How do you get a small protein to hold on to a surface where greasy side chains, charges of both signs and open stretches of backbone all lie close together? Covering the grease pays, but every polar group stripped of its water needs a new partner. That is the problem posed by our site on creatinine amidohydrolase from Streptosporangiaceae.

Here is the target, possibly one domain of the enzyme: MASRPGLADHSWTALPPSPCVLVPLGSTEQHGPHLPLHTDTTIATAVAEAAAARLRRARPDLNVLVAPAVAYGASGEHQGFPGTASIGAEALRFLLVELVRSLSGWAGRTVIVNGHGGNLRPLAAAVAHLRQEGHDVAWTPCETGDAAGTDSHAGHAETSLMLHLAPELVNMSRAEPGVSAPLAELMPGLVARGVAGVSPSGVLGDPTAASAEYGRHLLDRMAADVAGRAGHGRADGSGCLLRAEEAAWRT

And here is the starting minibinder: RRIVRTRTEVDGVTYVIVKVYDDNGRLLLFYVYPADTDFDDDFDDDDFEPDYDNPNVYYYNPGFI

Folding the sequences together gives this model.
């Protein structure tokens, strides 16, 4: 049997030396009528765990461990919906700075695996600040490959992932199309009015064709992407880990 | 890189939408800010990096949930 304990499953004396620590970062926020409030956290955790499994095989020297997730993020754009529990961008930035300072006392490298778009600004600012202080920290998104930006929230990708990860928490009888315009076009309305003012159901995308099979394939792709990024460790100026060569997969 | 700027108005506020594409037409990044924001939008400068500390500029990476 090959189960792998996470960071918090260890007593302190059982930790490997200088582990690479993956920290899933999610949220507690509305995800339409068909998905649970913890969707981003569940996805970020699953991606981090699958990436860690890949890294243990490819880079056993990193001693990779997955930390408990940060389950509250900056979700102010969803504040018009019951169930959303946002800590705001300022508190999230402060939380991440203090968390990574603590981890840096013993961890070798820290990678924050972000599952929520609204966390981007405080996350990037926190990581840049920490890197300026000399901490070995970077972050990565959980990319779904939605180049057009028409599947931004509680749509096809997230619903498919949750059908794979936690089908008992998905209510497909309540899944209906939301607003599918490109996110860049929606952003001024999102800034001015929140998600509730743009999409009454809270959905930005169309979940109706979602499937567990697609969710499984997508999770595997996202895990490979995160494992590649964390494995080479190269980041841009904001501390975002650079993509591995994606084009090599298409023949 | 190719940069496309458009403007729209919501509730009396003009917003600038900036989309940054690579040479293959892939959207690399976009950001949005109110037009009266004190923000030097010079992303096409080779050494420009996003200022994630500016609370009035909203950055997003495409394909990100």

Nothing here is measured: the structures and the effects on binding are a prediction model's presumably reasonable guesses. Each variant is built on the best design so far, the incumbent, and mutations always refer to the binder.

We begin with Y15H+Y60L+F64M. On the binder's second strand, Y15 lies against target P188 and V191. Y60, on the fourth, meets target G117 and L183, while F64 in the tail meets target N114, H116, G117 and P141. It seems from the prediction that this variant binds far less strongly than the starting design. It cannot be placed reliably on the target. Perhaps too much aromatic surface is gone, but we cannot blame any one mutation.

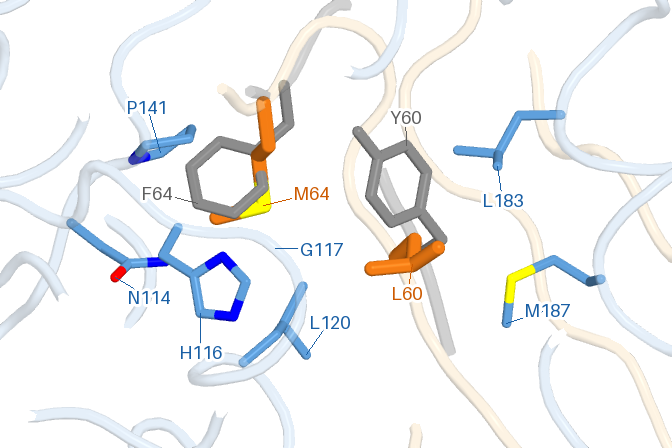
F64M and Y60L near target H116, G117, P141 and L183, with old side chains gray, new ones orange and target residues blue. Each close-up shows one of several predicted models, with close polar atoms joined by dashes; the text follows the consensus of the predictions, so the two can differ.

Now take D22L+F30L. Loop residue D22 has no lasting partner, and F30, on the third strand, covers target L183, A184 and M187. The predicted verdict: an improved binder, so both mutations stay. L30 covers the same patch, L22 reaches target E246 and W249, and binder R26 gains a salt bridge to E246. Removing an acid near a glutamate plausibly helps, though the mutations are not tested separately.

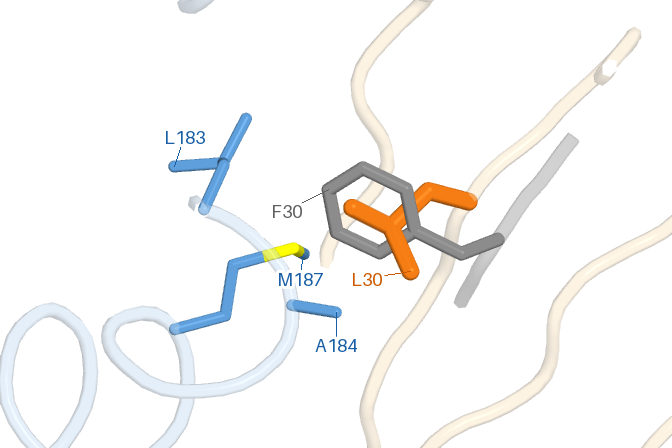
F30L beside target L183, A184 and M187.

The binder is next altered by V32L+Y58R, at strand positions that touch target M187 and V191 respectively. Its predicted grip is greatly loosened. No dependable binding mode emerges; crowding by leucine and a charge against a nonpolar patch are both possible causes.

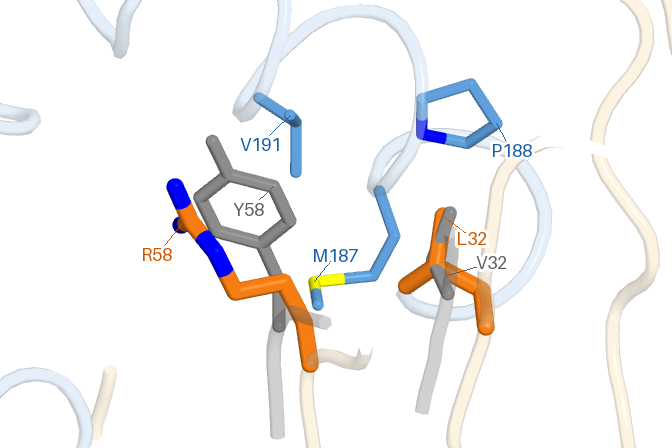
V32L and Y58R with target M187, P188 and V191.

What about Y15V alone, replacing the ring that rests on target P188 and V191? In the model, it seems to bind much less strongly than the incumbent. The placement is again uncertain. A short, branched valine probably cannot span the gap to this helix.

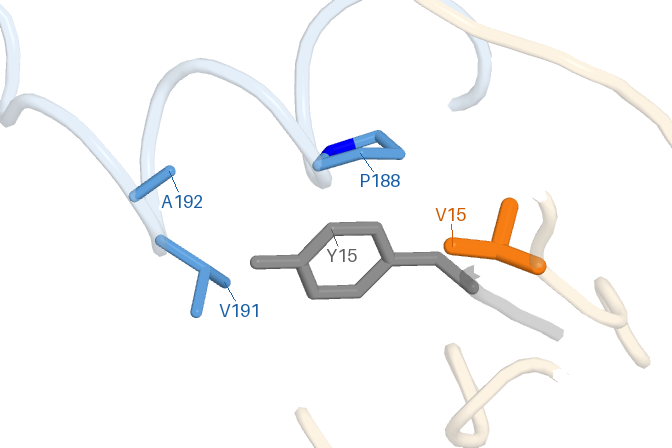
Y15V facing target P188, V191 and A192.

Our next entry is L28Y, at a third-strand position with no regular target contact. The computed verdict: improved, and we carry it forward. The tyrosine hydrogen-bonds to target D236. Its extra reach and its hydroxyl likely recruit a carboxylate to which leucine has nothing to offer.

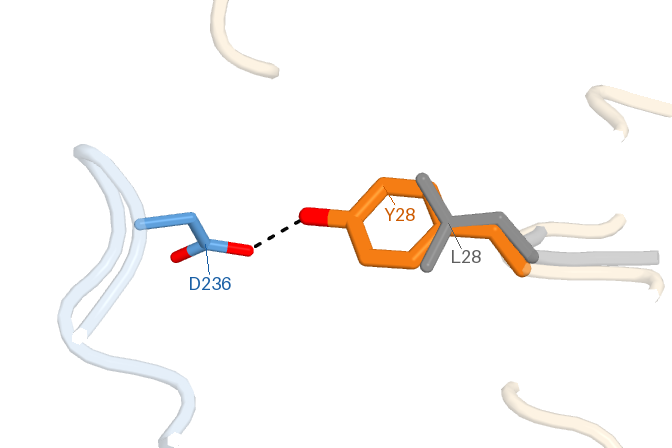
L28Y and target D236.

Now we apply R26N+V32M+G63Q. Loop residue R26 forms salt bridges with target E143 and E246, although target R229 and R243 are close. V32 touches target M187 and P188, and G63 in the tail has no stable partner. The modelled grip becomes far looser. N26 meets target G145, M32 adds target V191, and Q63 finds target T144. But the bridges from position 26 are gone, as is the one from binder D11 to target R193, and the new packing may not repay those losses.

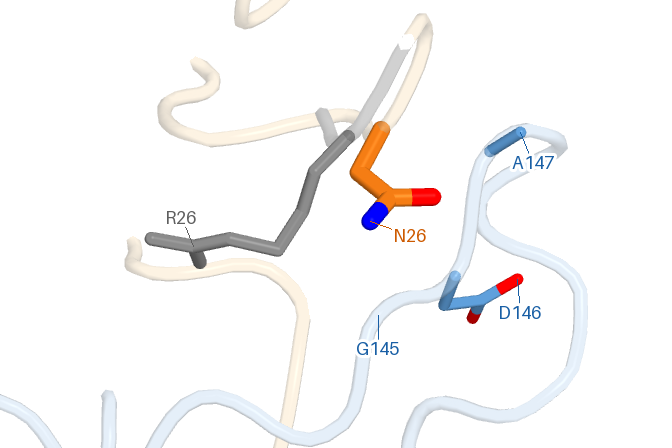
R26N near target G145, D146 and A147, with the old binder superimposed on the new pose.

Consider R26E+Y52D+Y60L. This reverses that arginine's charge, replaces a loop tyrosine lying across target L120, R121, A124, A125 and S238, and removes the ring against target G117 and M187. The variant seems, by prediction, to bind far more weakly. There is no trustworthy structure to inspect, but an acid facing acids and the loss of aromatic packing are reasonable suspects.

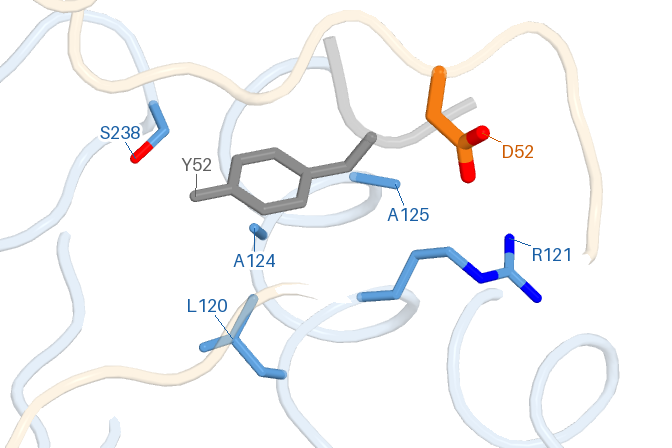
Y52D near target L120, R121, A124, A125 and S238, with the variant overlaid on the earlier pose.

Next comes V57I+Y60W+F64A. Loop residue V57 grazes target R121, Y60 still meets target G117 and M187, and F64 by now only skims the target around H116 and C142. Our predicted verdict: an improved binder, and the new incumbent. I57 still grazes R121, W60 adds target L183, and A64 settles against target E143. Binder G63 also makes a backbone hydrogen bond with target T144. The broader ring may cover more nonpolar surface while alanine lets the tail lie closer, but we cannot divide the credit.

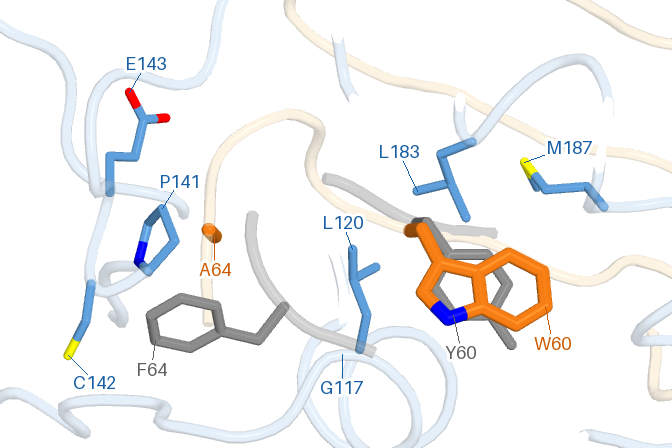
F64A and Y60W among target G117, E143, L183 and M187, with the old binder fitted onto the new pose.

We then alter the tail by N61Y+G63P. N61 lies against target L120, W139 and P141, and G63 has that backbone bond to T144. The expected grip loosens. Both new residues make only glancing contact, and binder I65 loses its backbone bond to target C142. Proline lacks an amide hydrogen and restricts the chain, so it could disrupt this pairing, though the bulky tyrosine may contribute.

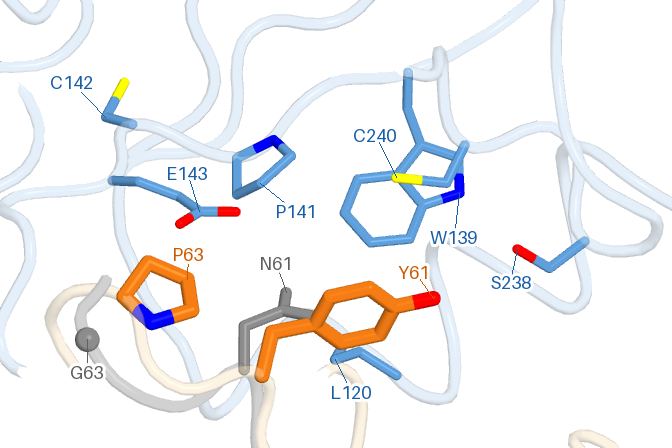
G63P and N61Y beside target L120, W139, P141, C142 and E143.

In L22F+Y59L, we change the leucine against target E246 and W249, and a fourth-strand tyrosine against target L120 and R121. Predicted binding seems about as strong as before, so the incumbent stays. F22 touches target L242 and E246, while L59 keeps the tyrosine's partners. Both positions may accept another hydrophobic shape, unless opposing effects cancel.

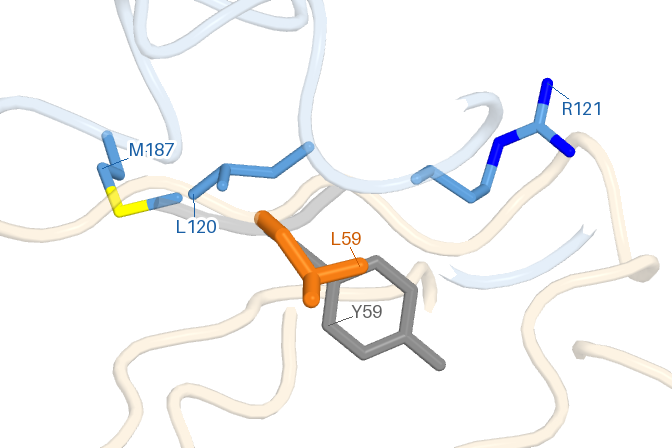
Y59L with target L120, R121 and M187.

Y59Q changes only that tyrosine over target L120 and R121. The model's verdict: an impaired binder. Glutamine keeps L120 but lets go of R121, and binder Y52 loses both. Since leucine appears tolerated, position 59 probably needs nonpolar bulk more than a ring as such.

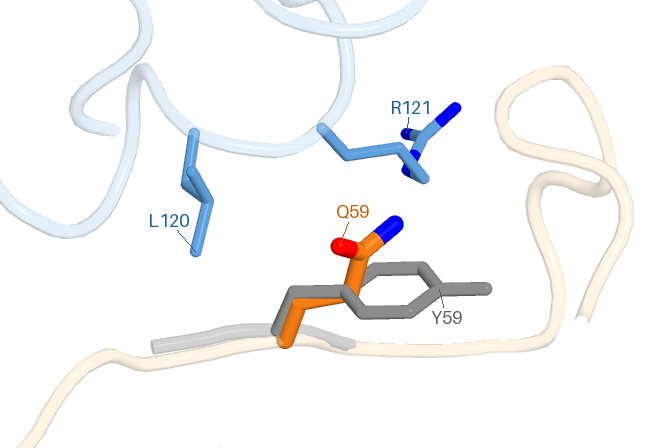
Y59Q next to target L120 and R121.

Now the binder receives R1M+G63N. Its N-terminal arginine has no consistent contact, and G63 pairs with the backbone of target T144. The computed grip tightens, and we keep both. M1 just brushes target R250, while N63 preserves the backbone pairing and leans on target E143. Binder N61 trades its packing for a hydrogen bond to E143. The gain could come from that polar fit, from removing a positive charge near R250, or both.

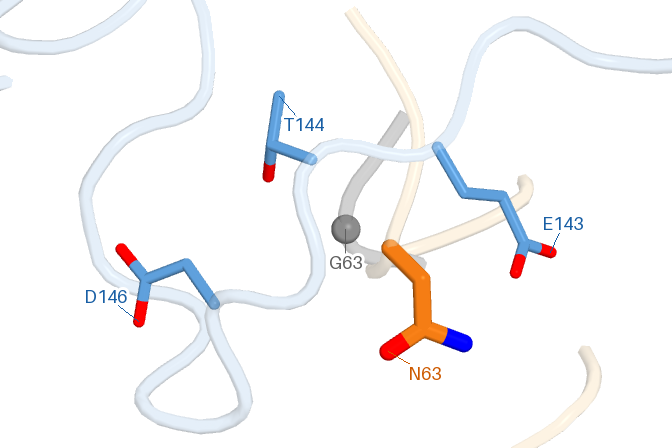
G63N alongside target E143, T144 and D146.

Try D11Y+A64K. Loop residue D11 forms the salt bridge to target R193, and A64 rests on target E143. It seems that predicted binding falls far below the incumbent's. Yet Y11 lies against target A192 and R193, and K64 gains a salt bridge to target E158 and a hydrogen bond to target G115. These may not cover the lost bridge, the cost of desolvating lysine, or binder W60 leaving target L183.

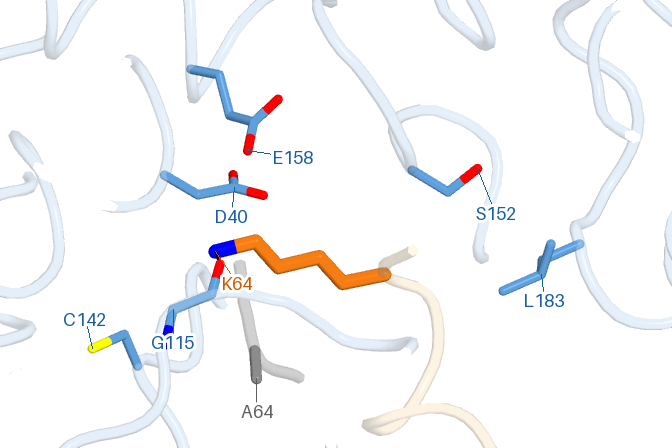
A64K near target G115, C142 and E158, with the old binder aligned to the new pose.

Y15K takes us back to the ring on target P188 and V191. The predicted verdict: severely impaired. Lysine manages only a light touch on V191. It has the length that valine lacks, so the broad face of tyrosine is probably what counts, as it often does against proline.

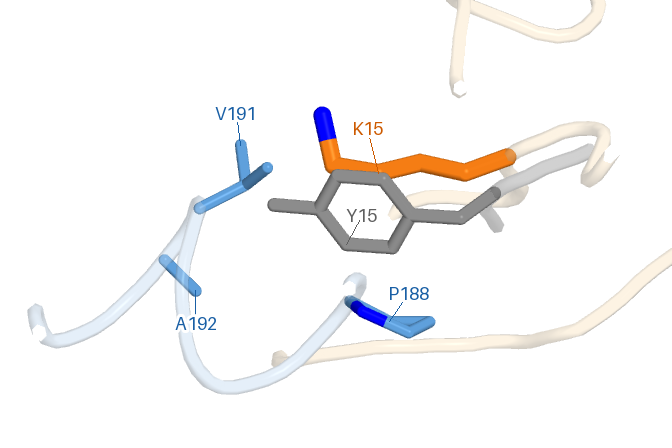
Y15K opposite target P188, V191 and A192.

With L22R+D23E, we alter the loop leucine against target E246 and W249, and its unengaged neighbor. The modelled grip stays about as it was, and we retain the incumbent. R22 forms a salt bridge with E246 while E23 takes over W249, apparently an even exchange.

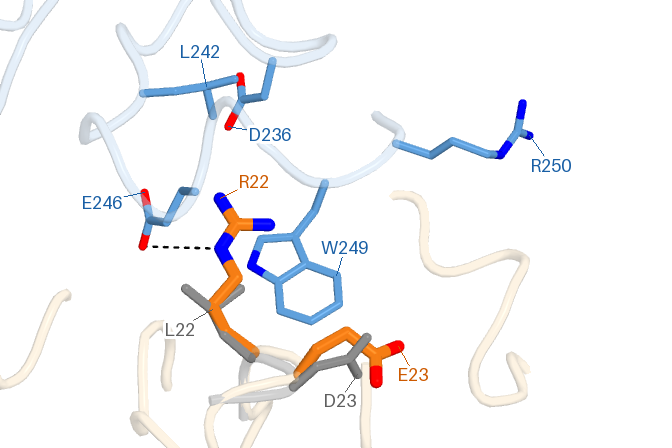
L22R and D23E around target E246 and W249.

Now for N54E+I65L. Loop residue N54 brushes target R121. The terminal I65 nestles among target I43, G115, C142, E158 and M222, with a backbone bond to C142. In the prediction, this variant seems to bind much less strongly. E54 still only brushes R121, and L65 keeps much of the pocket while adding a backbone bond to target G117. The contacts do not explain so large a drop.

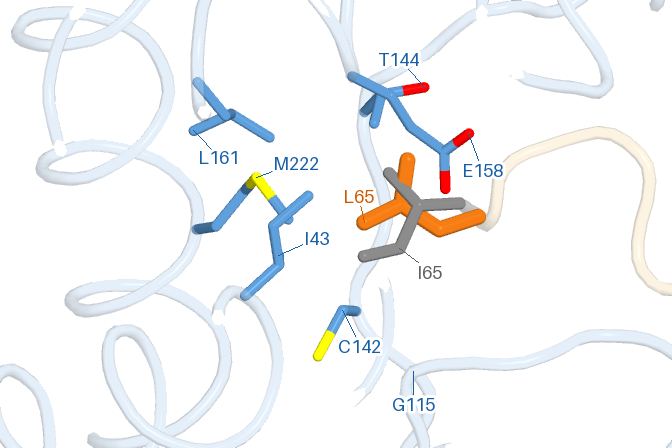
I65L among target I43, C142, T144, E158 and M222.

Another entry is L30W+P55E+A64E. L30 covers target L183, A184 and M187, loop residue P55 skims target R121, and A64 touches target E143. The computed verdict: greatly impaired. W30 loses M187, E55 remains peripheral, and E64 turns to target N114 and P141, while binder I65 loses target M222. An oversized ring, a more flexible loop or an acid in an acidic neighborhood could each be responsible.

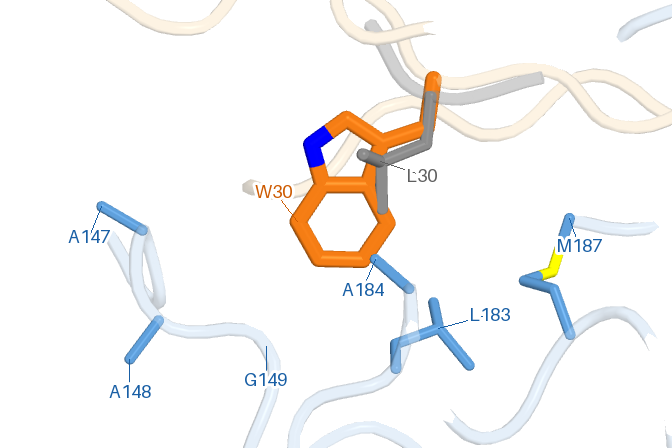
L30W by target L183, A184 and M187.

The binder is altered by N61K+N63R. N61 hydrogen-bonds to target E143, and N63 touches E143 while pairing with the backbone of target T144. The predicted grip slackens sharply. The binder shifts position: K61 bridges to target D236, R63 finds no lasting partner, and binder L30 and Y52 lose some packing. Long cations apparently cannot reproduce the fit of the short amides, even beside a glutamate.

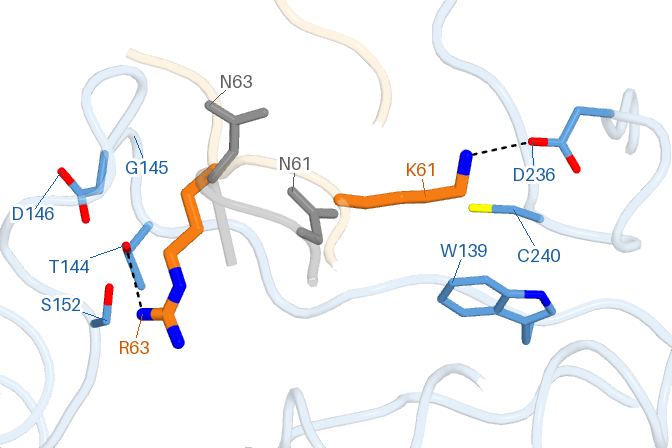
N63R and N61K near target W139, T144, D146 and D236.

That leaves R1M+D22L+L28Y+F30L+V57I+Y60W+G63N+F64A as our best design, confidently modelled and predicted to bind far better than the start.

Its sequence is: MRIVRTRTEVDGVTYVIVKVYLDNGRLYLLYVYPADTDFDDDFDDDDFEPDYDNPNIYYWNPNAI

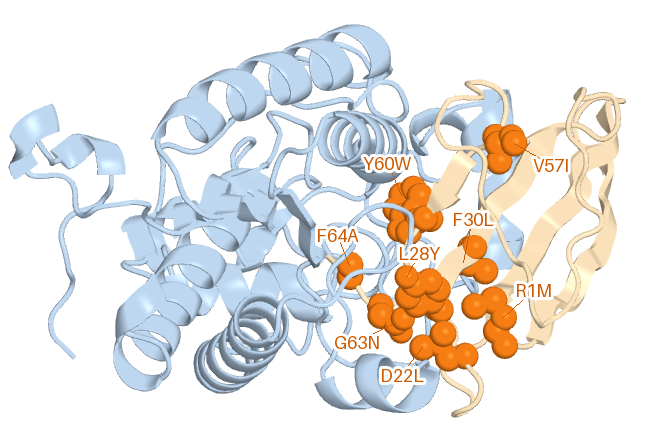
The whole final complex, with the target pale blue, the binder pale orange and side chains that differ from the start as orange spheres.

So what does this target want? The predictions favor a nonpolar sheet face over its stretch from L183 to A192, supplied by binder V10, Y15, I17, L30, V32, Y58 and W60. The case for tyrosine at 15 is the clearest, because single mutations test it. Against target L120 and R121, they favor binder Y52 and a hydrophobic residue at 59.

Around that core, they favor matched polar partners: binder Y28 for target D236 and, on less direct evidence, binder D11 for target R193 and binder R26 for target E143 and E246. Binder position 22 appears to accept leucine, phenylalanine or arginine. The favored tail has asparagines at 61 and 63, a small residue at 64 and isoleucine at 65, with its backbone paired to target C142 and T144.

The designs to avoid, by these predictions, give up the ring at binder position 15, put glutamine at 59, abandon the established salt bridges, or bring proline or charged side chains into the tail, though those last two warnings rest on combined mutations.